Design review of a minibinder against Vagococcus ribose-5-phosphate isomerase A

This site on ribose-5-phosphate isomerase A from Vagococcus posed a problem of mixed chemistry. Nonpolar side chains from a helix and several strands formed a broad patch, bordered by acidic, basic and hydroxyl groups. A binder had to cover the greasy surface without depriving those polar groups of partners.

Target sequence: MKLIDVTNSYIDLVQRQLDNTDTRFMKVYTLGKSTVLYSEAPTHCEIVIKNDYRKVKRNEIDLVIERLLPKDATAEQYSMIEMPHLVTISMPKAPH

Starting binder, a helical protein of 63 residues: SLEFLIYTRKKLKKAVELYESGELVKKLGLSEERKEQLKKNIKFFRDIIEYYEEQIKKEEEKQ

Predicted starting complex, target first:
């Protein structure tokens, strides 16, 4: 099961219009039958997993955490809201 | 945080508005397959916007 980036140039163009020079952005992926939004801002990143047809599975959640969050992220560093068809994962970013 | 929710909602709303105007789809000259994928992405964005609007209301009520 793999994350497939389905973001297109339309979304990239909108992101540039909203950000002054910030390269933080949104990406859209498919993960099997689920859809994933990755959103990044200077202070936080967030992942939204949605499946219209069934509950979001634990292995889908685990995979997006592994692939999209920093490799050194721990469960204590992010918060999760888990609803049957929609899961959000939010992590504050360390200052650089 | 409330600021992150408002920021992300703003970006998603802008993407939906540009799609609904039809101007960007016309300029890009998308294949039918790419048009269909974009339509699914926009539906996904609308669903997330509704979720964020609910969370923003909840956060504002806490303040």
């Amino acid at each position: 099961m793999k994350l497939i980036d389905v973001t297109n140039s339309y979304i990239d163009l909108v992101q540039r219009q909203l950000d002054n020079t910030d390269t933080r952005f949104m990406k859209v992926y498919t993960l099997g039958k689920s859809t994933v939004l990755y959103s990044e801002a200077p202070t936080h990143c967030e992942i939204v997993i949605k499946n219209d047809y069934r509950k979001v599975k634990r292995n889908e959640i685990d995979l997006v955490i592994e692939r999209l969050l920093p490799k050194d992220a721990t469960a204590e560093q992010y918060s999760m809201i888990e609803m049957p068809h929609l899961v959000t994962i939010s992590m504050p970013k360390a200052p650089h | 945080s409330l600021e992150f929710l408002i920021y992300t909602r703003k970006k998603l709303k802008k993407a939906v508005e540009l799609y609904e105007s039809g101007e960007l789809v016309k300029k890009l000259g998308l294949s039918e397959e790419r048009k269909e994928q974009l339509k699914k992405n926009i539906k996904f964005f609308r669903d997330i916007i509704e979720y964020y609007e609910e969370q923003i209301k909840k956060e504002e009520e806490k303040q």

All structures and binding outcomes described here were computed rather than measured. Each round applied swaps to the best design so far. Target residues are labelled as such, and all others belong to the binder.

Round 1. L12→K/V16→R placed two positive charges on helix 1, where L12 had rested against target M26 and L37 and V16 had no regular partner. Computed binding went down sharply, and no reliable pose emerged. Burying a lysine against nonpolar side chains was a likely cost, though the swaps were not tested separately.

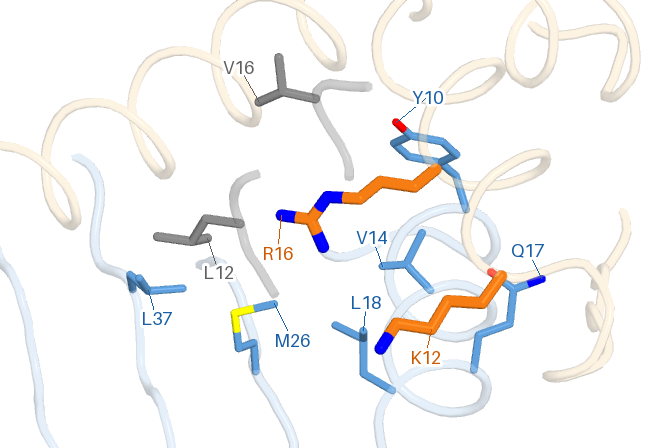
L12→K/V16→R overlaid on the earlier pose near target M26 and L37, with old side chains gray, new ones orange and target residues blue. These views use one predicted model apiece and draw its polar contacts as dashes; the discussion ignores those that don't recur across predictions.

Round 2. F4→N/V16→S made two positions polar, of which only F4 had touched the target, at A41, H44 and E46. The variant underperformed the start in silico. It could not be placed with confidence, and either the lost ring or a less stable helix may have been responsible.

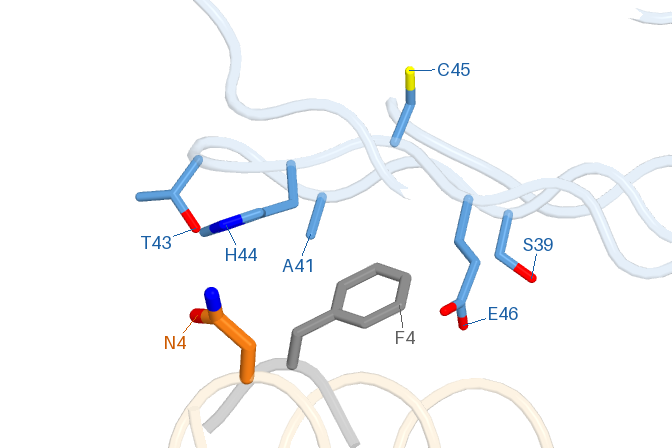
F4→N overlaid on the earlier pose beside target A41, H44 and E46.

Round 3. F44→I replaced a helix 3 ring that spanned target V28, T35, V36, L37 and K50. This single swap sent computed binding far down and left the pose uncertain. Isoleucine branches next to the backbone, a shape that probably fitted these strands poorly.

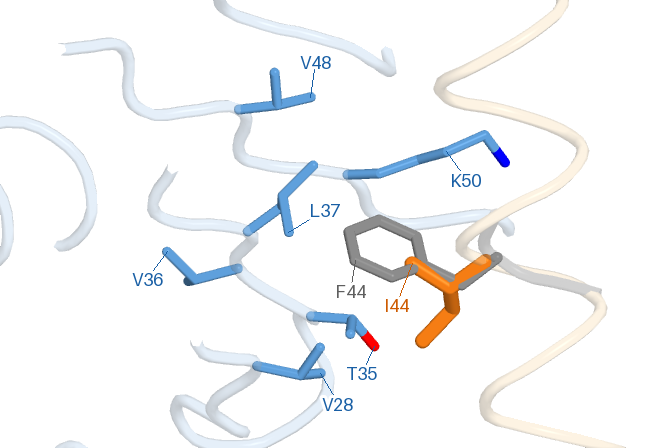
F44→I overlaid on the earlier pose among target V28, T35, L37 and K50.

Round 4. I48→W enlarged a helix 3 side chain seated on target L37 and V48. The design underperformed badly in silico. No dependable pose was found, but tryptophan was plausibly too bulky for the space.

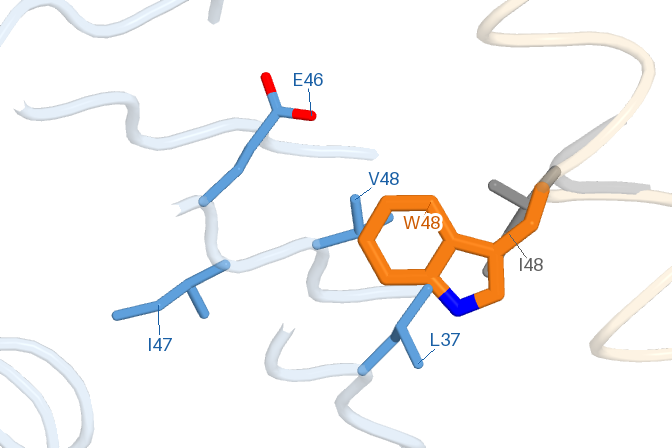
I48→W overlaid on the earlier pose by target L37 and V48.

Round 5. K10→V removed a helix 1 charge that had no lasting contact with the target. Computed binding stayed about level, and the start was retained. Valine found no partner either, consistent with a position outside the interface.

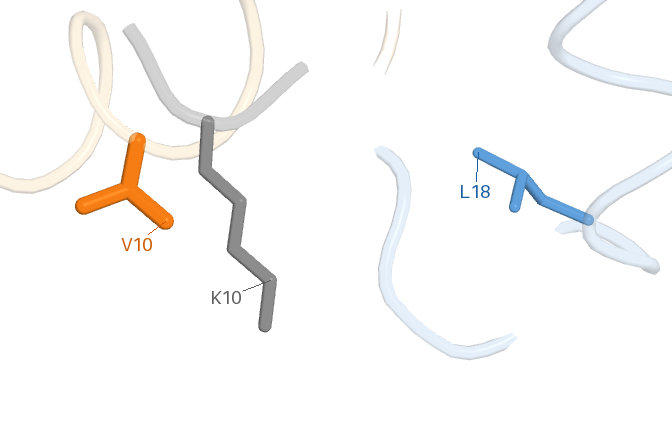
K10→V with target L18.

Round 6. L24→M/R34→Y changed a helix 2 leucine lying against target Y10 and L13, and a helix 3 arginine with no consistent contact. Computed binding went down steeply. Without a trustworthy pose, disturbed packing around target Y10 could not be distinguished from an effect on the binder's own fold.

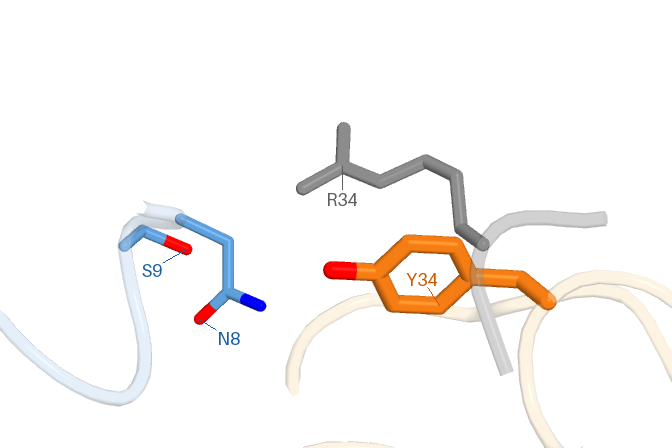
R34→Y overlaid on the earlier pose near target N8 and S9.

Round 7. I48→L moved the branch point of the side chain touching target L37 and V48. It outperformed the start in silico by a wide margin and became the best design so far. Leucine kept only target L37, while K14 gained a contact with target Q17. These contacts hardly explained so large a gain; leucine's shape or its greater preference for helices may have helped.

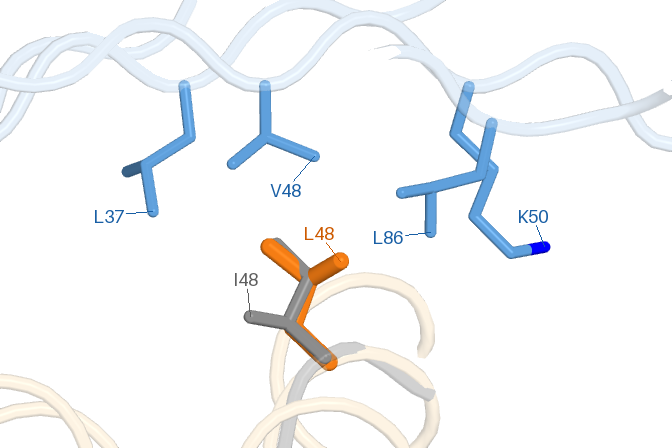
I48→L beside target L37, V48 and L86.

Round 8. N41→K replaced a helix 3 amide that hydrogen-bonded to the backbone of target V6 and to target Y10, whose side chain it also leaned on. Computed binding went down heavily, with no convincing pose. A longer, charged lysine probably could not reproduce those bonds.

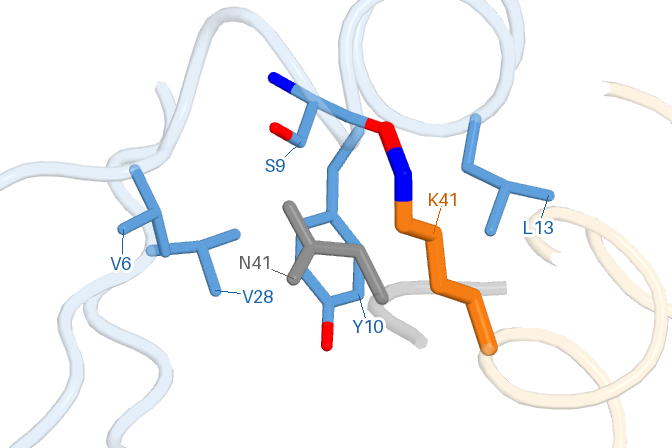
N41→K near target V6 and Y10.

Round 9. E3→T/F44→T put threonine in place of E3, which had no steady partner, and of the ring covering target V28, T35, V36, L37 and K50. In silico, the pair greatly underperformed. T3 stayed unengaged, T44 only grazed target T35 and K50, and K27 lost touch with target L13. Reduced nonpolar coverage at position 44 seemed the likelier cause.

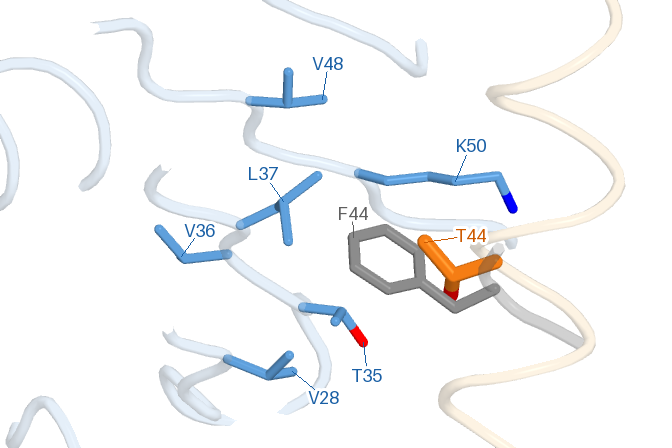
F44→T among target V28, T35, L37 and K50.

Round 10. L12→Y introduced a phenol where leucine met target M26. Computed binding went far down, and the pose was unresolved. Together with round 1, this suggested a snug nonpolar site with little tolerance for bulk or polarity.

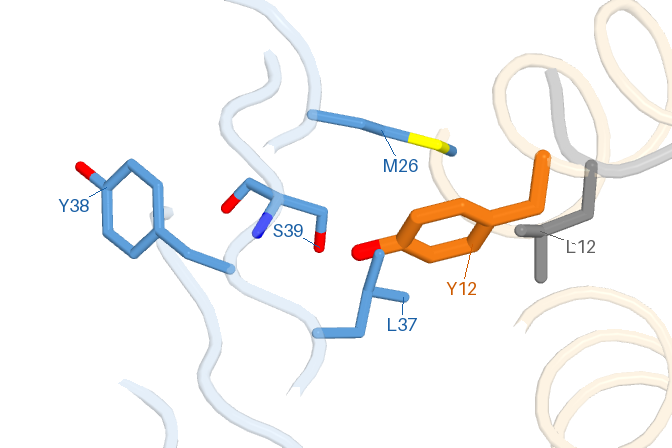
L12→Y overlaid on the earlier pose by target M26, L37 and S39.

Round 11. Y7→G/T8→I altered neighbors on helix 1: Y7 had only brushed target D22, and T8 had lightly touched target M26 and S39. Computed binding went up, and both swaps were carried forward. I8 settled against target M26 and S39, G7 made no stable contact, and L24 slipped off target L13. Fuller nonpolar packing at position 8 was a reasonable explanation, though removing the tyrosine may also have contributed.

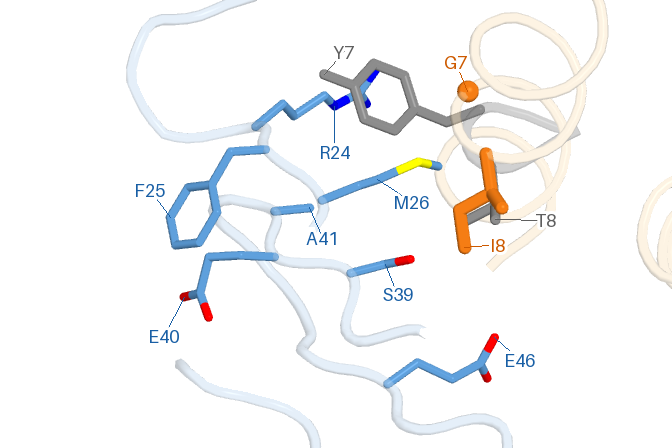
Y7→G/T8→I near target R24, M26 and S39.

Round 12. E20→D/Q55→R shortened a helix 1 acid with no regular partner and replaced a helix 3 glutamine that skimmed target I81. The variant outperformed in silico and took over as the best design so far. R55 formed a salt bridge with target E46, while D20 remained free. The new charge pair probably helped, although neither swap was tried alone.

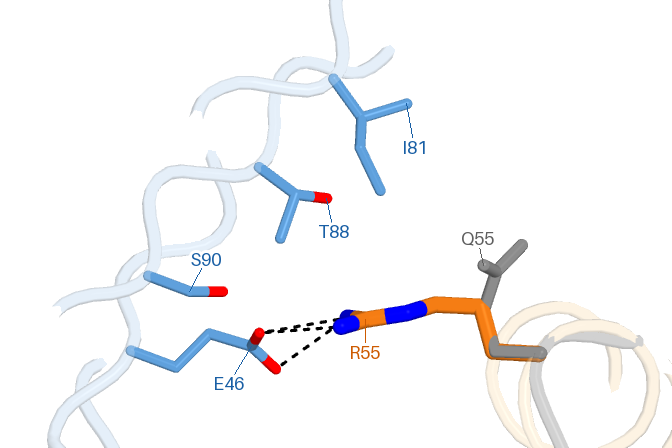
Q55→R with target E46 and I81.

Round 13. L18→E put an acid where leucine had contacted target V14 and Q17. Computed binding hardly moved, and the swap was not kept. E18 still reached target V14, perhaps through its methylene groups, although N41 lost its contacts with target Y10 and F4 parted from target C45.

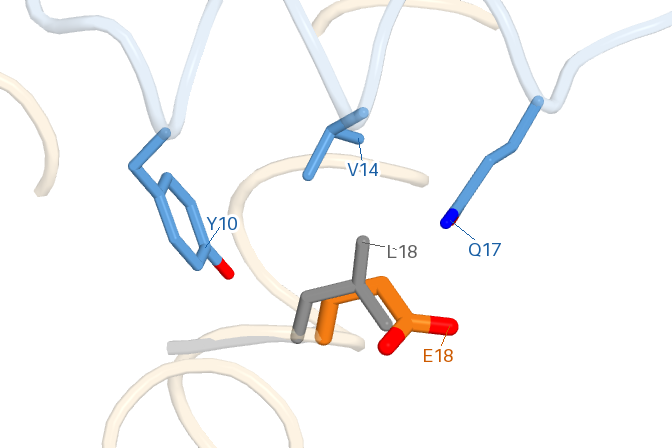
L18→E beside target Y10, V14 and Q17.

Round 14. K11→V/Y51→F removed two hydrogen-bonding groups. K11 had bonded to the backbone of target T23 and R24 while lying along target L18, T23 and M26; Y51 had bonded to target T88 and touched target L86. The variant performed about equally in silico and was set aside. V11 met target Q15, L18, T23 and M26, and F51 covered target M83, L86 and T88. That packing may have compensated, along with new hydrogen bonds from the G7 backbone to target T23 and from K10 to the backbone of target N20.

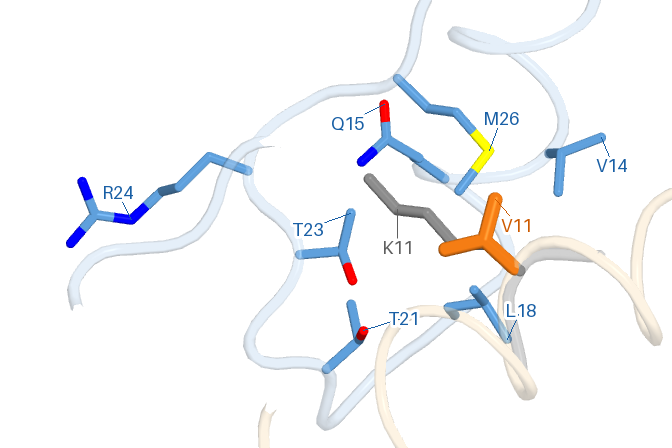
K11→V among target Q15, L18, T23 and M26.

Round 15. F44→I/R55→N changed both the ring on the target's strands and the arginine paired with target E46. Computed binding went down sharply. I44 reached only target T35 and K50, and N55 had no lasting partner. N41 lost its bond to target V6 and Y52 left target V48, though F4 gained target S39. Round 3 suggested that isoleucine could account for much of the drop.

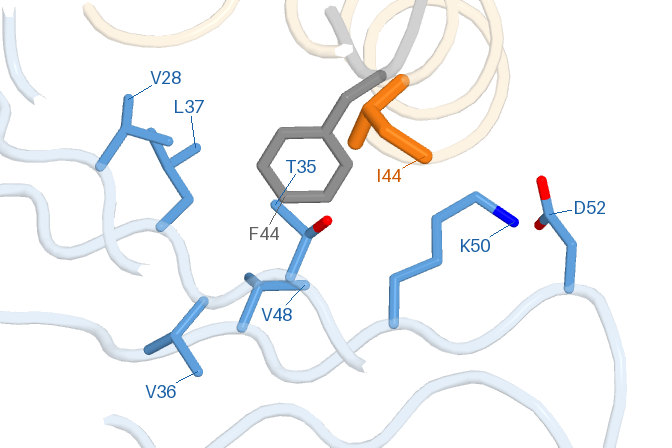
F44→I near target V28, T35 and K50.

Round 16. F4→Y/R55→K added a hydroxyl to the ring on target A41, H44, C45 and E46, and shortened the basic partner of target E46. The design underperformed in silico. Y4 hydrogen-bonded to target S39 and E46, but K55 made no salt bridge and merely grazed target I81. I8 lost target S39, Y52 lost target V48, and Y51 traded its bond to target T88 for simple contact. The new bonds apparently did not repay these losses.

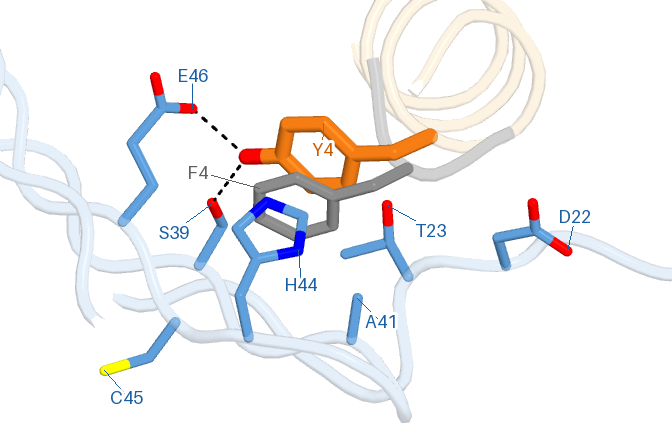
F4→Y beside target S39, A41, H44 and E46.

Round 17. F44→L exchanged the ring across target V28, T35, V36, L37 and K50 for an aliphatic chain. Computed binding was essentially unchanged, and phenylalanine stayed. L44 touched target T35 and K50, N41 gained target V28, and K11 lost its packing against target T23. Isoleucine had reached the same two residues, so those contacts did not explain the difference; branching farther from the backbone may have suited the helix better.

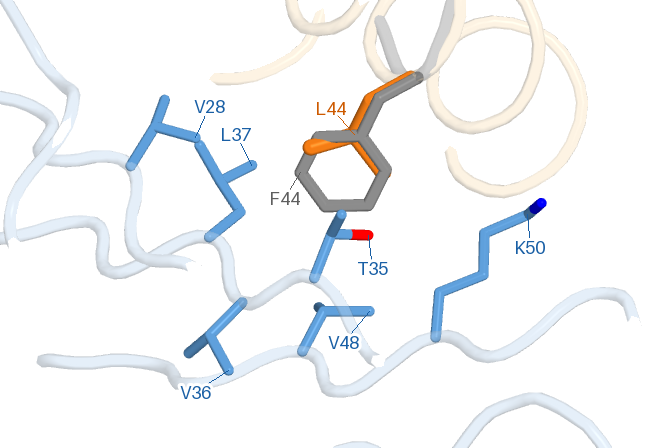
F44→L among target V28, T35 and K50.

Round 18. G7→S/K43→G replaced a glycine in faint contact with target T23 and a helix 3 lysine salt-bridged to target D52. The pair roughly matched the best design so far in silico and was not adopted. Neither new residue engaged the target, and K11 stopped packing against target T23. The bridge was probably worth little, as is common for exposed charge pairs.

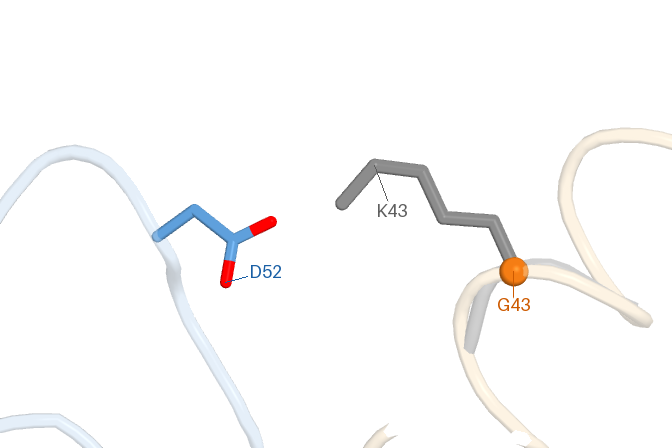
K43→G with target D52.

Round 19. F4→M/F44→L removed two rings, one on target A41, H44, C45 and E46, the other on the strands around target L37. Computed binding held about steady, and neither swap was retained. M4 touched only target H44, and L44 only target T35 and K50. I8 gained target R24 and E46, while K11 gave up packing against target T23 and formed a salt bridge with target D22. These adjustments may have offset the smaller footprints.

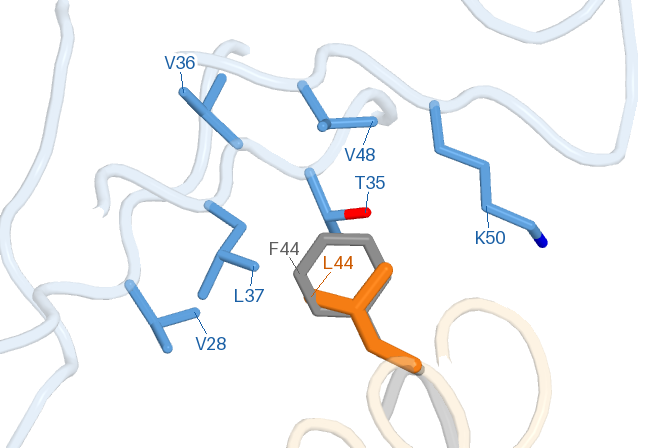
F44→L beside target T35, L37 and K50.

The best design overall came from round 12. It carried Y7→G/T8→I/E20→D/I48→L/Q55→R, had a confidently predicted interface and far outperformed the start in silico.

Final sequence: SLEFLIGIRKKLKKAVELYDSGELVKKLGLSEERKEQLKKNIKFFRDLIEYYEERIKKEEEKQ

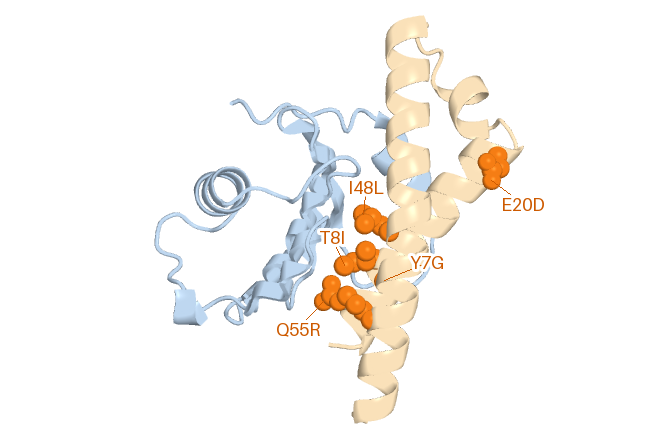
The final complex, with the target pale blue, the binder pale orange and side chains that differ from the start as orange spheres.

The predictions favored a closely fitted nonpolar center over the target's strands: leucine at 48 against target L37, phenylalanine or leucine at 44, and leucine at 12 against target M26. Isoleucine at 8, introduced with glycine at 7, extended that surface. L24, L28, L38 and F45 surrounded target Y10, though none was tested alone. Among polar residues, the models preferred asparagine at 41 for the backbone of target V6 and arginine at 55 for target E46, the latter judged only in paired swaps. Position 4 accommodated phenylalanine or, alongside L44, methionine, while positions 10, 11, 18, 43 and 51 accepted the changes tried.

The predictions disfavored isoleucine or threonine at 44, tryptophan at 48, lysine or tyrosine at 12, and lysine at 41. Pairs that put asparagine or tyrosine at 4 also fared worse, as did L24→M/R34→Y. At the center of this site, predicted binding depended on shape as well as hydrophobicity, with leucine preferred over isoleucine at both 44 and 48.